Biochemist: What is the target, and where does the binder sit?

Structural biologist: It is a cytochrome c from Methylophilaceae. The site is a helical surface mixing small, hydrophobic and charged side chains. All the structures and binding outcomes here are predicted by computation, not measured.

Biochemist: The target sequence is: MVSKIIKIALYLALGFGALTAQGEVDEDFMTTMEDLNKSLSSNISVKDGKAATAEATEMEKMFVEVEAFFVKKTDAADGVKWSQDSRELSAAILKSVVAGDFDTAQQQATSLSKTCKACHKIYKKKD

The starting design, a 72-residue minibinder, is: SNYNYSARIFDDDMIAALKANLEAKRAALARGEIPEEDVRMAEEFIRQLEETKGEPEQQEQLIPMLIQVASN

Predicted structure:
Amino acid sequence: MVSKIIKIALYLALGFGALTAQGEVDEDFMTTMEDLNKSLSSNISVKDGKAATAEATEMEKMFVEVEAFFVKKTDAADGVKWSQDSRELSAAILKSVVAGDFDTAQQQATSLSKTCKACHKIYKKKD
Amino acid sequence: SNYNYSARIFDDDMIAALKANLEAKRAALARGEIPEEDVRMAEEFIRQLEETKGEPEQQEQLIPMLIQVASN
């Protein structure tokens, strides 16, 4: 009886704990962003406008947080630039998806993936 | 470059993208593929964005409606 209650509480705590950790730029934040980028690229390829719109919007918000992280770091101008470029690409993807131009959105998503990899590499060096 | 975070999301290029989306919805309505409400929602969304131009905090609250409009 007690063990089932404890397992349910642990399951709920793990789920909600991950949600409450959003907003801090750490390794989990960066992993979530990389997974979101992969999901966005996949949803663009199948022309899922709803999912791609939601994911591009979320990616843009996450890059605001990444930019703030690098702005506070000494000698992190490269990280600031990469996060700004990634935010601009996310915004451009959003506009292409809203317009129904998934060919352009796909090209932009490829560029975003390269930028995400560069930014994550810079993050690991600075953290 | 000269930017505002909320204004960048709903800049002139986004308004143009939303108007293209609205025209596609109007065509789909004429073909009987979507309900009239979908067109009216897109029209109202564009109207609210134009009314709140220069008010980024108010426009940021409209982001959930963007996702709903883009769903179809």
């Amino acid at each position: 009886m007690v063990s089932k209650i404890i397992k349910i509480a642990l399951y709920l705590a793990l789920g909600f704990g991950a949600l409450t950790a959003q907003g801090e730029v750490d390794e989990d934040f960066m992993t979530t962003m990389e997974d979101l980028n992969k999901s966005l690229s996949s949803n663009i390829s199948v022309k899922d406008g709803k999912a791609a719109t939601a994911e591009a919007t979320e990616m843009e918000k996450m890059f605001v947080e990444v930019e703030a992280f690098f702005v506070k770091k000494t000698d992190a101008a490269d990280g600031v630039k990469w996060s700004q470029d990634s935010r601009e690409l996310s915004a451009a993807i959003l506009k292409s998806v809203v317009a129904g131009d998934f060919d352009t959105a796909q090209q932009q998503a490829t560029s975003l993936s390269k930028t995400c990899k560069a930014c994550h590499k810079i993050y690991k060096k600075k953290d | 470059s000269n930017y505002n975070y909320s204004a960048r999301i709903f800049d002139d290029d986004m308004i143009a993208a939303l108007k293209a989306n609205l025209e596609a919805k109007r065509a789909a309505l004429a073909r009987g593929e979507i309900p009239e409400e979908d067109v009216r929602m897109a029209e109202e969304f564009i109207r609210q964005l134009e009314e709140t131009k220069g008010e980024p905090e108010q426009q940021e609250q409209l982001i959930p409606m963007l996702i709903q409009v883009a769903s179809n």

In what direction, if any, would S1->N, D13->S and L18->N together move binding?

Structural biologist: Predicted binding stays about where it is, so we keep the starting design. Position 1 makes no lasting contact either way. In the binder's second helix, S13 still rests against the target's K95 and adds a hydrogen bond to it, while N18 touches the target's V98 as leucine did. Small gains and losses elsewhere may cancel.

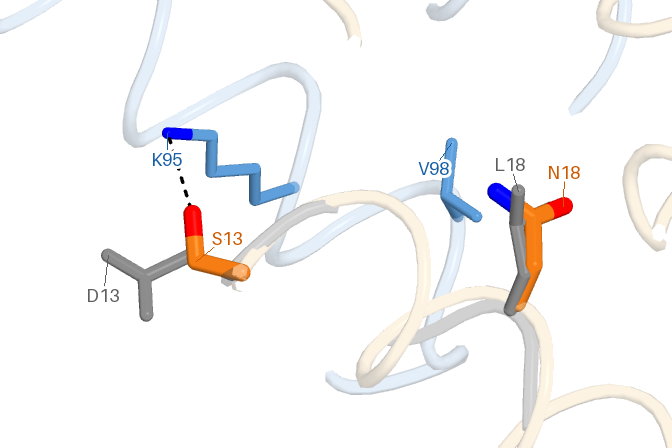
D13->S and L18->N beside the target's K95 and V98, with old side chains gray, new ones orange and target residues blue. Each close-up shows one of several predicted models, with close polar atoms joined by dashes; the text goes by what most predictions agree on, which may be fewer bonds.

Biochemist: Can a mutant with R8->S, E50->I and E55->K out-bind the starting design?

Structural biologist: Yes, it is predicted to, and it becomes the current lead. R8, in the first helix, forms a salt bridge with the target's E60 but lies near its positive R87. Serine hydrogen-bonds to that E60 without the repulsion. That could explain the gain, although the other two mutations, both away from the interface, may contribute.

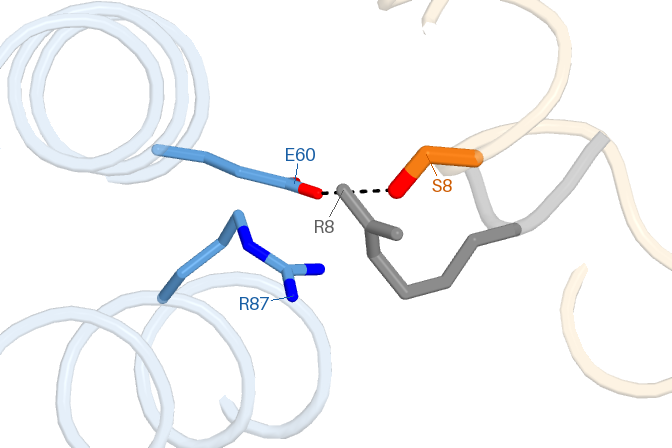
R8->S with the target's E60 and R87.

Biochemist: If S6->P went in, would the complex be more or less stable?

Structural biologist: About equally stable in the prediction, so the current lead stays. Neither residue has a steady target contact at this first-helix position. The binder shifts, and its P64 meets the target's A9, with no apparent benefit.

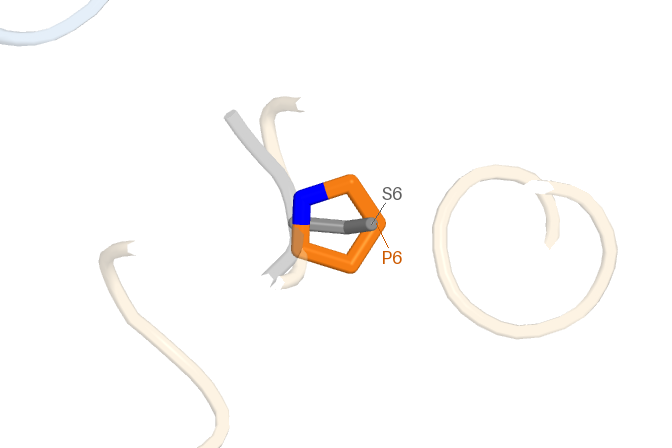
S6->P, with no target residue near enough to draw.

Biochemist: Does combining S6->P, M14->L and Q68->A make it a weaker binder?

Structural biologist: Not weaker, just equivalent as modelled, and none is kept. P6 still makes no contact. M14, in the second helix, lies against the target's L94, K95 and V98, and leucine gives up V98. In the fourth helix, Q68 only grazes the target's K50, whereas A68 makes a backbone hydrogen bond to it. Other contacts come and go, so the separate effects are unclear.

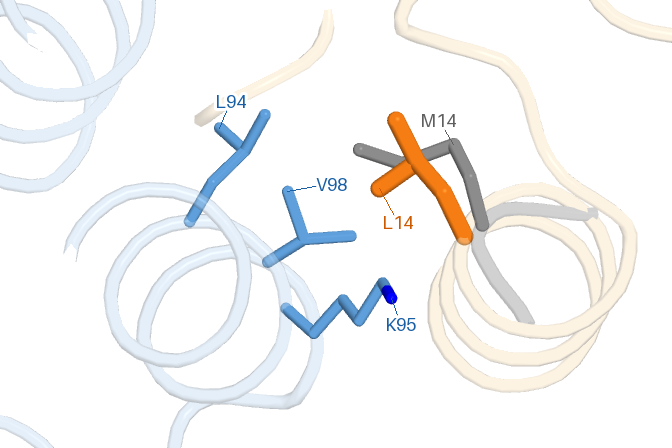
M14->L with the target's L94, K95 and V98.

Biochemist: Which way would N21->T move binding?

Structural biologist: Downward, by prediction. N21, in the second helix, hydrogen-bonds to the backbone of the target's V98 and also packs against that residue. Threonine keeps the bond but loses the packing, and the binder shifts. Its shorter, branched side chain probably cannot do both jobs.

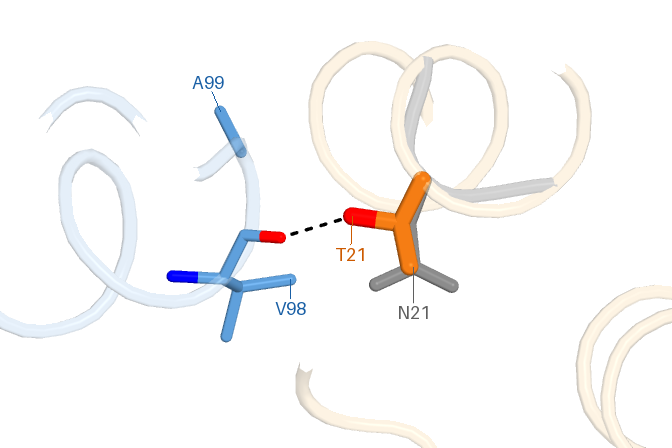
N21->T with the target's V98 and A99.

Biochemist: Can the M14->R mutant out-bind the current lead?

Structural biologist: No, it is predicted to fall far short, with no reliable docking arrangement. Methionine suits the hydrophobic surface of the target's L94, V98 and the stem of K95. Arginine would push a positive charge into that patch, next to a lysine.

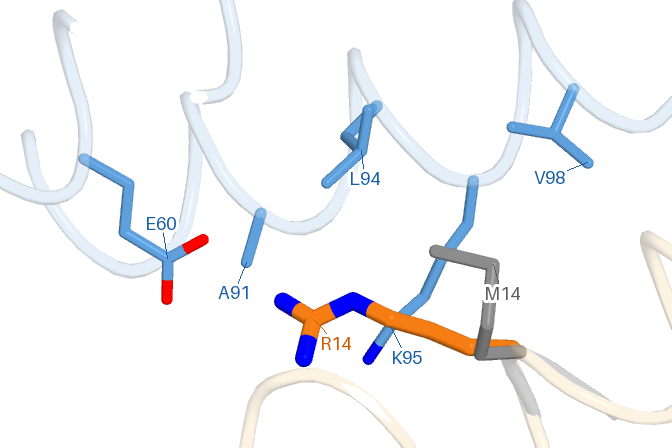
M14->R laid onto the earlier pose, near the target's L94, K95 and V98.

Biochemist: With L18->Q, L66->S and S71->K, would the complex be more or less stable?

Structural biologist: Much less stable, the prediction says, and the binder has no convincing placement. L18 lay against the target's V98. In the fourth helix, L66 covered the target's T53 and L94, and S71 brushed its K50. Losing hydrophobic packing or putting lysine near lysine could each hurt, but this mutant cannot separate them.

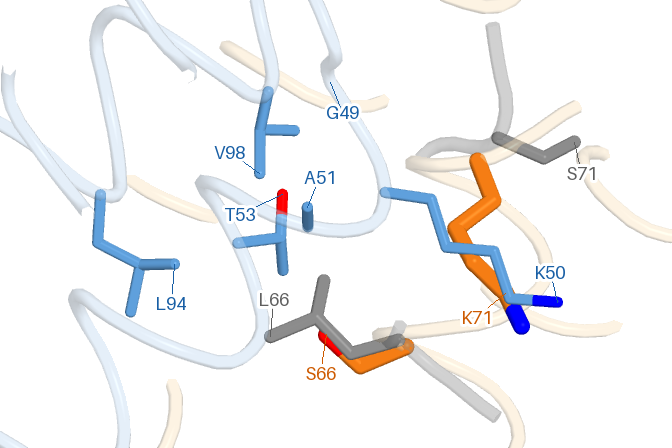
S71->K and L66->S laid onto the earlier pose, near the target's K50, T53 and L94.

Biochemist: I wonder whether D11->Y weakens binding.

Structural biologist: Yes, predicted binding is far weaker, and the complex can no longer be modelled with confidence. D11 sits in the loop between the first two helices and forms a salt bridge with the target's K95. Tyrosine removes the charge and adds bulk, which suggests that this pairing anchors the binder.

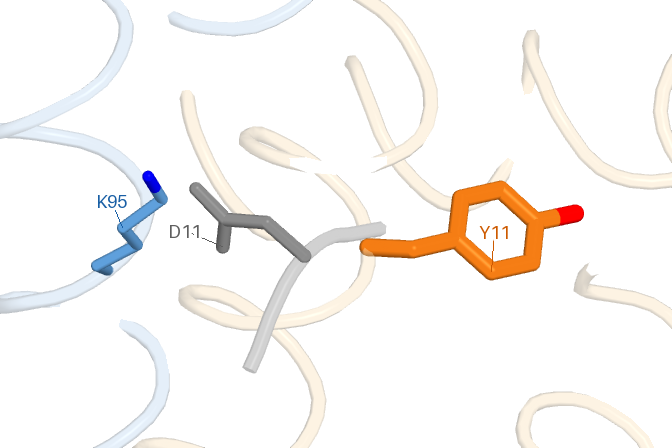
D11->Y laid onto the earlier pose, beside the target's K95.

Biochemist: In what direction would L66->K move binding?

Structural biologist: Sharply downward in the model, leaving no dependable pose. Leucine fits against the target's T53 and L94. Lysine would have to bury its charged tip on that uncharged surface, which is probably costly.

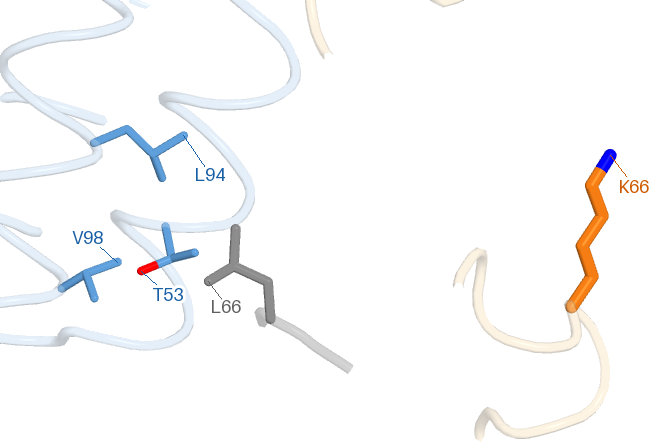
L66->K laid onto the earlier pose, near the target's T53, L94 and V98.

Biochemist: Can M14->I beat the current lead?

Structural biologist: No, its predicted binding falls short. Isoleucine touches the target's L94, K95 and V98 just as methionine does, and the binder's D13 even gains a salt bridge to K95. The contacts don't explain the loss. Branching right beside the backbone may suit this helical position poorly.

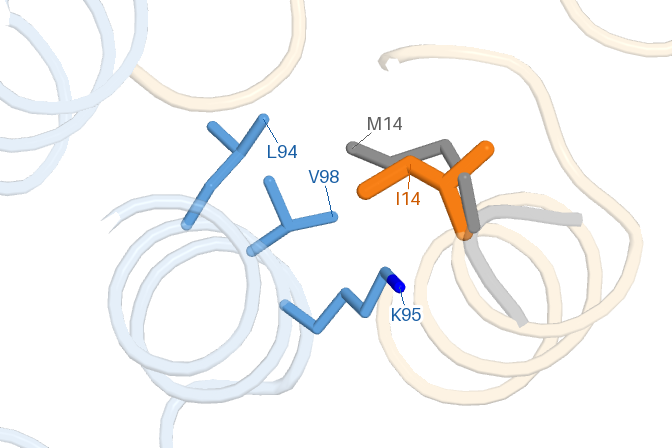
M14->I with the target's L94, K95 and V98.

Biochemist: If L18->A went in, would the complex be more or less stable?

Structural biologist: More stable, as computed, and this is now the current lead. Leucine packs against the target's V98, while alanine hardly reaches it. However, the binder's S8 gains a backbone hydrogen bond with the target's K95, and its I63 meets the target's T57. Perhaps the smaller residue lets the rest of the binder settle closer.

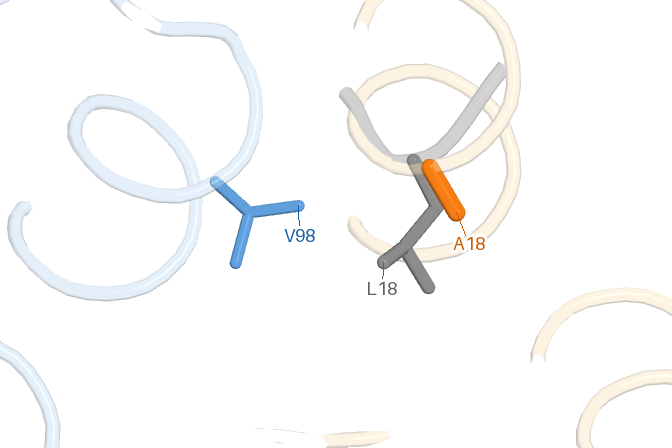
L18->A beside the target's V98.

Biochemist: Does I9->V make it a weaker binder?

Structural biologist: Not weaker, just equivalent by prediction, so I9 stays. From the first helix, isoleucine contacts the target's E60 and L94. Valine keeps both and adds the target's A91, so either branched hydrophobic residue seems adequate.

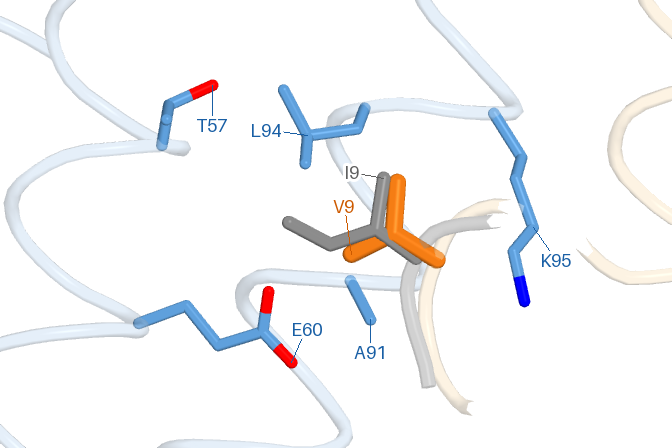
I9->V with the target's E60, A91 and L94.

Biochemist: Where would L66->N take binding?

Structural biologist: Far downward, with no trustworthy arrangement predicted. Leucine rests on the target's T53 in the current lead, and asparagine is similar in size but polar. Together with the lysine mutant and the one containing serine, this suggests that position 66 needs hydrophobic character.

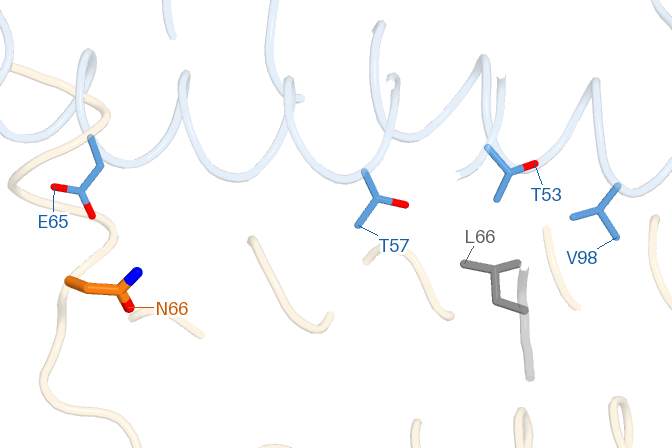
L66->N laid onto the earlier pose, near the target's T53, T57 and V98.

Biochemist: Can M14->L on its own out-bind the current lead?

Structural biologist: Yes, it can in the prediction, and it becomes the current lead. Of methionine's contacts with the target's L94, K95 and V98, leucine keeps only K95. The binder's D13 also leaves K95, while its S8 gains a hydrogen bond to the target's R87. Leucine is hydrophobic without isoleucine's branch beside the backbone, so it may seat the helix better. The earlier tie involved two companion mutations and a binder still carrying L18.

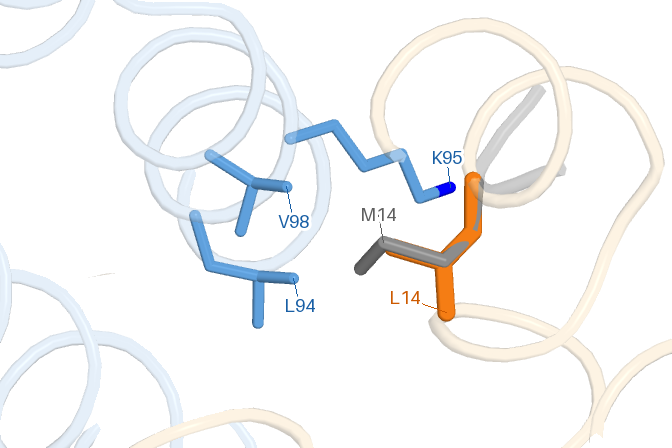
M14->L with the target's L94, K95 and V98.

Biochemist: Would Y3->W leave the complex more or less stable?

Structural biologist: About equally stable as modelled, so tyrosine stays. In the binder's opening loop, Y3 lies against the target's V64 and R87 and hydrogen-bonds to R87. Tryptophan keeps the packing without the bond, so either that bond matters little or the larger ring compensates.

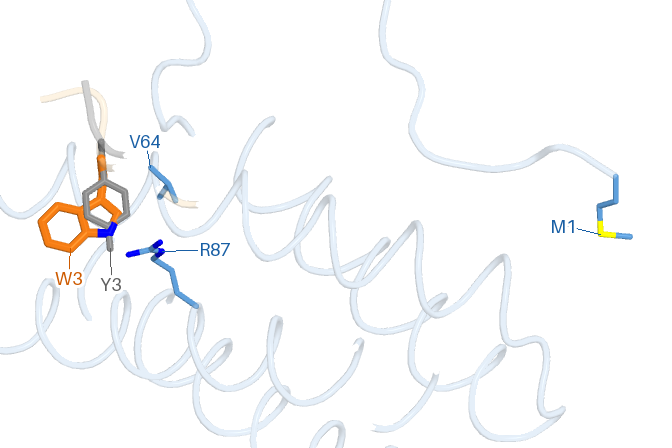
Y3->W with the target's M1, V64 and R87.

Biochemist: Might A17->M weaken binding?

Structural biologist: Yes, it is expected to bind far more weakly, and its placement becomes uncertain. A17, in the second helix, nestles against the target's K95, V98 and A99. There is probably no room for methionine without pushing the helices apart.

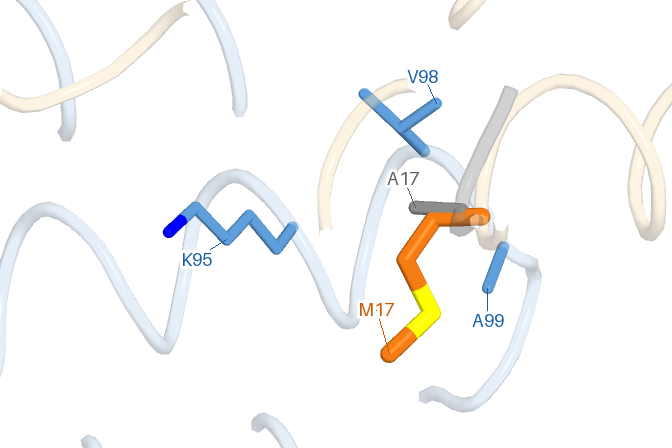
A17->M with the target's K95, V98 and A99.

Biochemist: In what direction would N21->I move binding?

Structural biologist: Steeply downward by prediction, with no settled pose. Isoleucine's side chain cannot make asparagine's hydrogen bond to the backbone of the target's V98. Threonine keeps that bond and loses less, which suggests that both the bond and the shape matter.

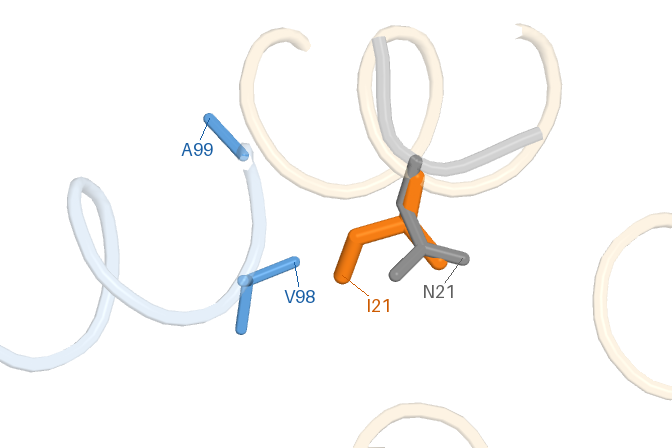
N21->I laid onto the earlier pose, near the target's V98 and A99.

Biochemist: Can the I63->R mutant out-bind the current lead?

Structural biologist: No, it falls far short in the model. I63, in the fourth helix, packs against the target's T57. The mutant docks differently, with arginine making no steady target contact. A long, charged side chain seems unsuited to that snug spot.

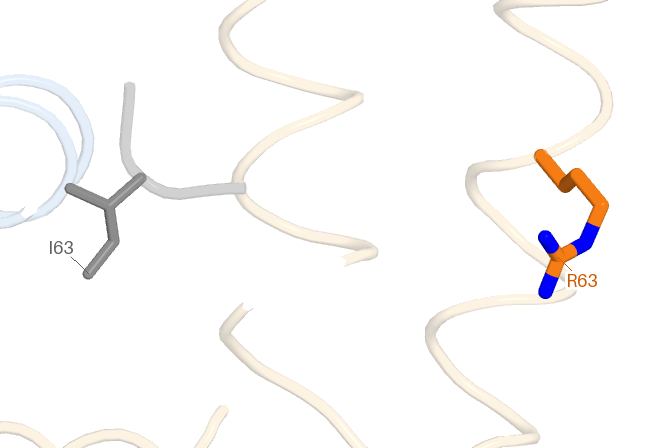
I63->R, with no target residue near enough to draw.

Biochemist: If A70->L went in, would the complex be more or less stable?

Structural biologist: Much less stable, as predicted. A70, in the fourth helix, sits against the target's T53. Leucine also reaches the target's G49 and V98, but the binder shifts. The extra bulk probably displaces a close-fitting helix, so additional contacts need not mean a better fit.

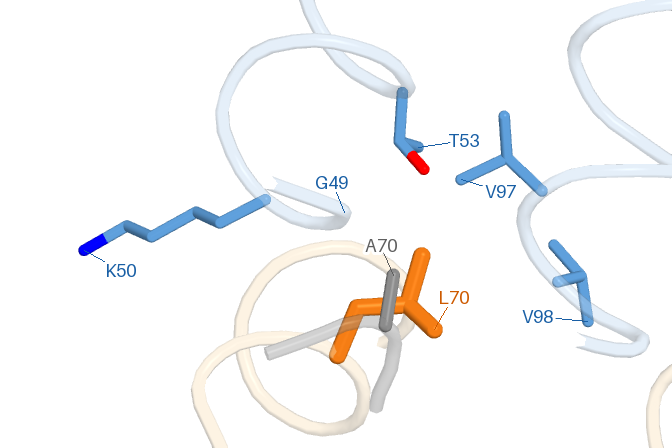
A70->L with the target's G49, T53 and V98.

Biochemist: Which design is best overall?

Structural biologist: The one carrying R8->S, M14->L, L18->A, E50->I and E55->K. It is predicted to bind far better than the starting design, with a confidently modelled interface.

Its sequence is: SNYNYSASIFDDDLIAAAKANLEAKRAALARGEIPEEDVRMAEEFIRQLIETKGKPEQQEQLIPMLIQVASN

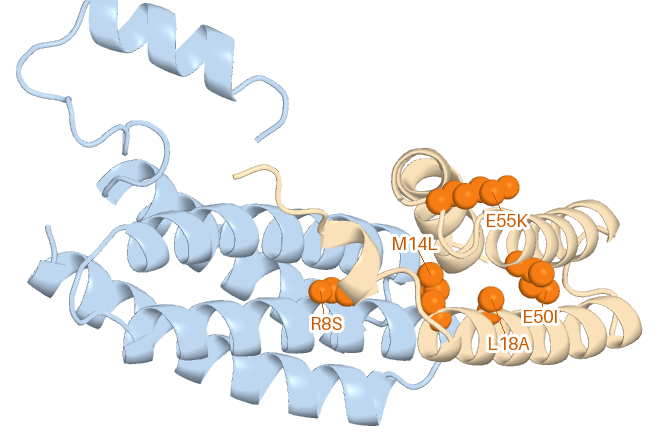
The final complex, with the target pale blue, the binder pale orange and side chains that differ from the start as orange spheres.

Biochemist: So what does this target want from a binder?

Structural biologist: The predictions favor two polar anchors on the binder: D11 pairing with the target's K95, and N21 bonding to the backbone of its V98. They also favor hydrophobic side chains on the binder: leucine at 14 against the target's K95, leucine at 66 against its T53 and L94, and isoleucine at 63 against its T57. Binder positions 17, 18 and 70 do best with alanine.

The binder's position 3 accepts tyrosine or tryptophan, and position 9 isoleucine or valine. Serine at 8 suits the neighborhood of the target's R87, although it is never tested alone. Avoid arginine at 14 or 63, polar or charged residues at 66, isoleucine at 14, substitutions that disturb either anchor, and extra bulk at 17 or 70.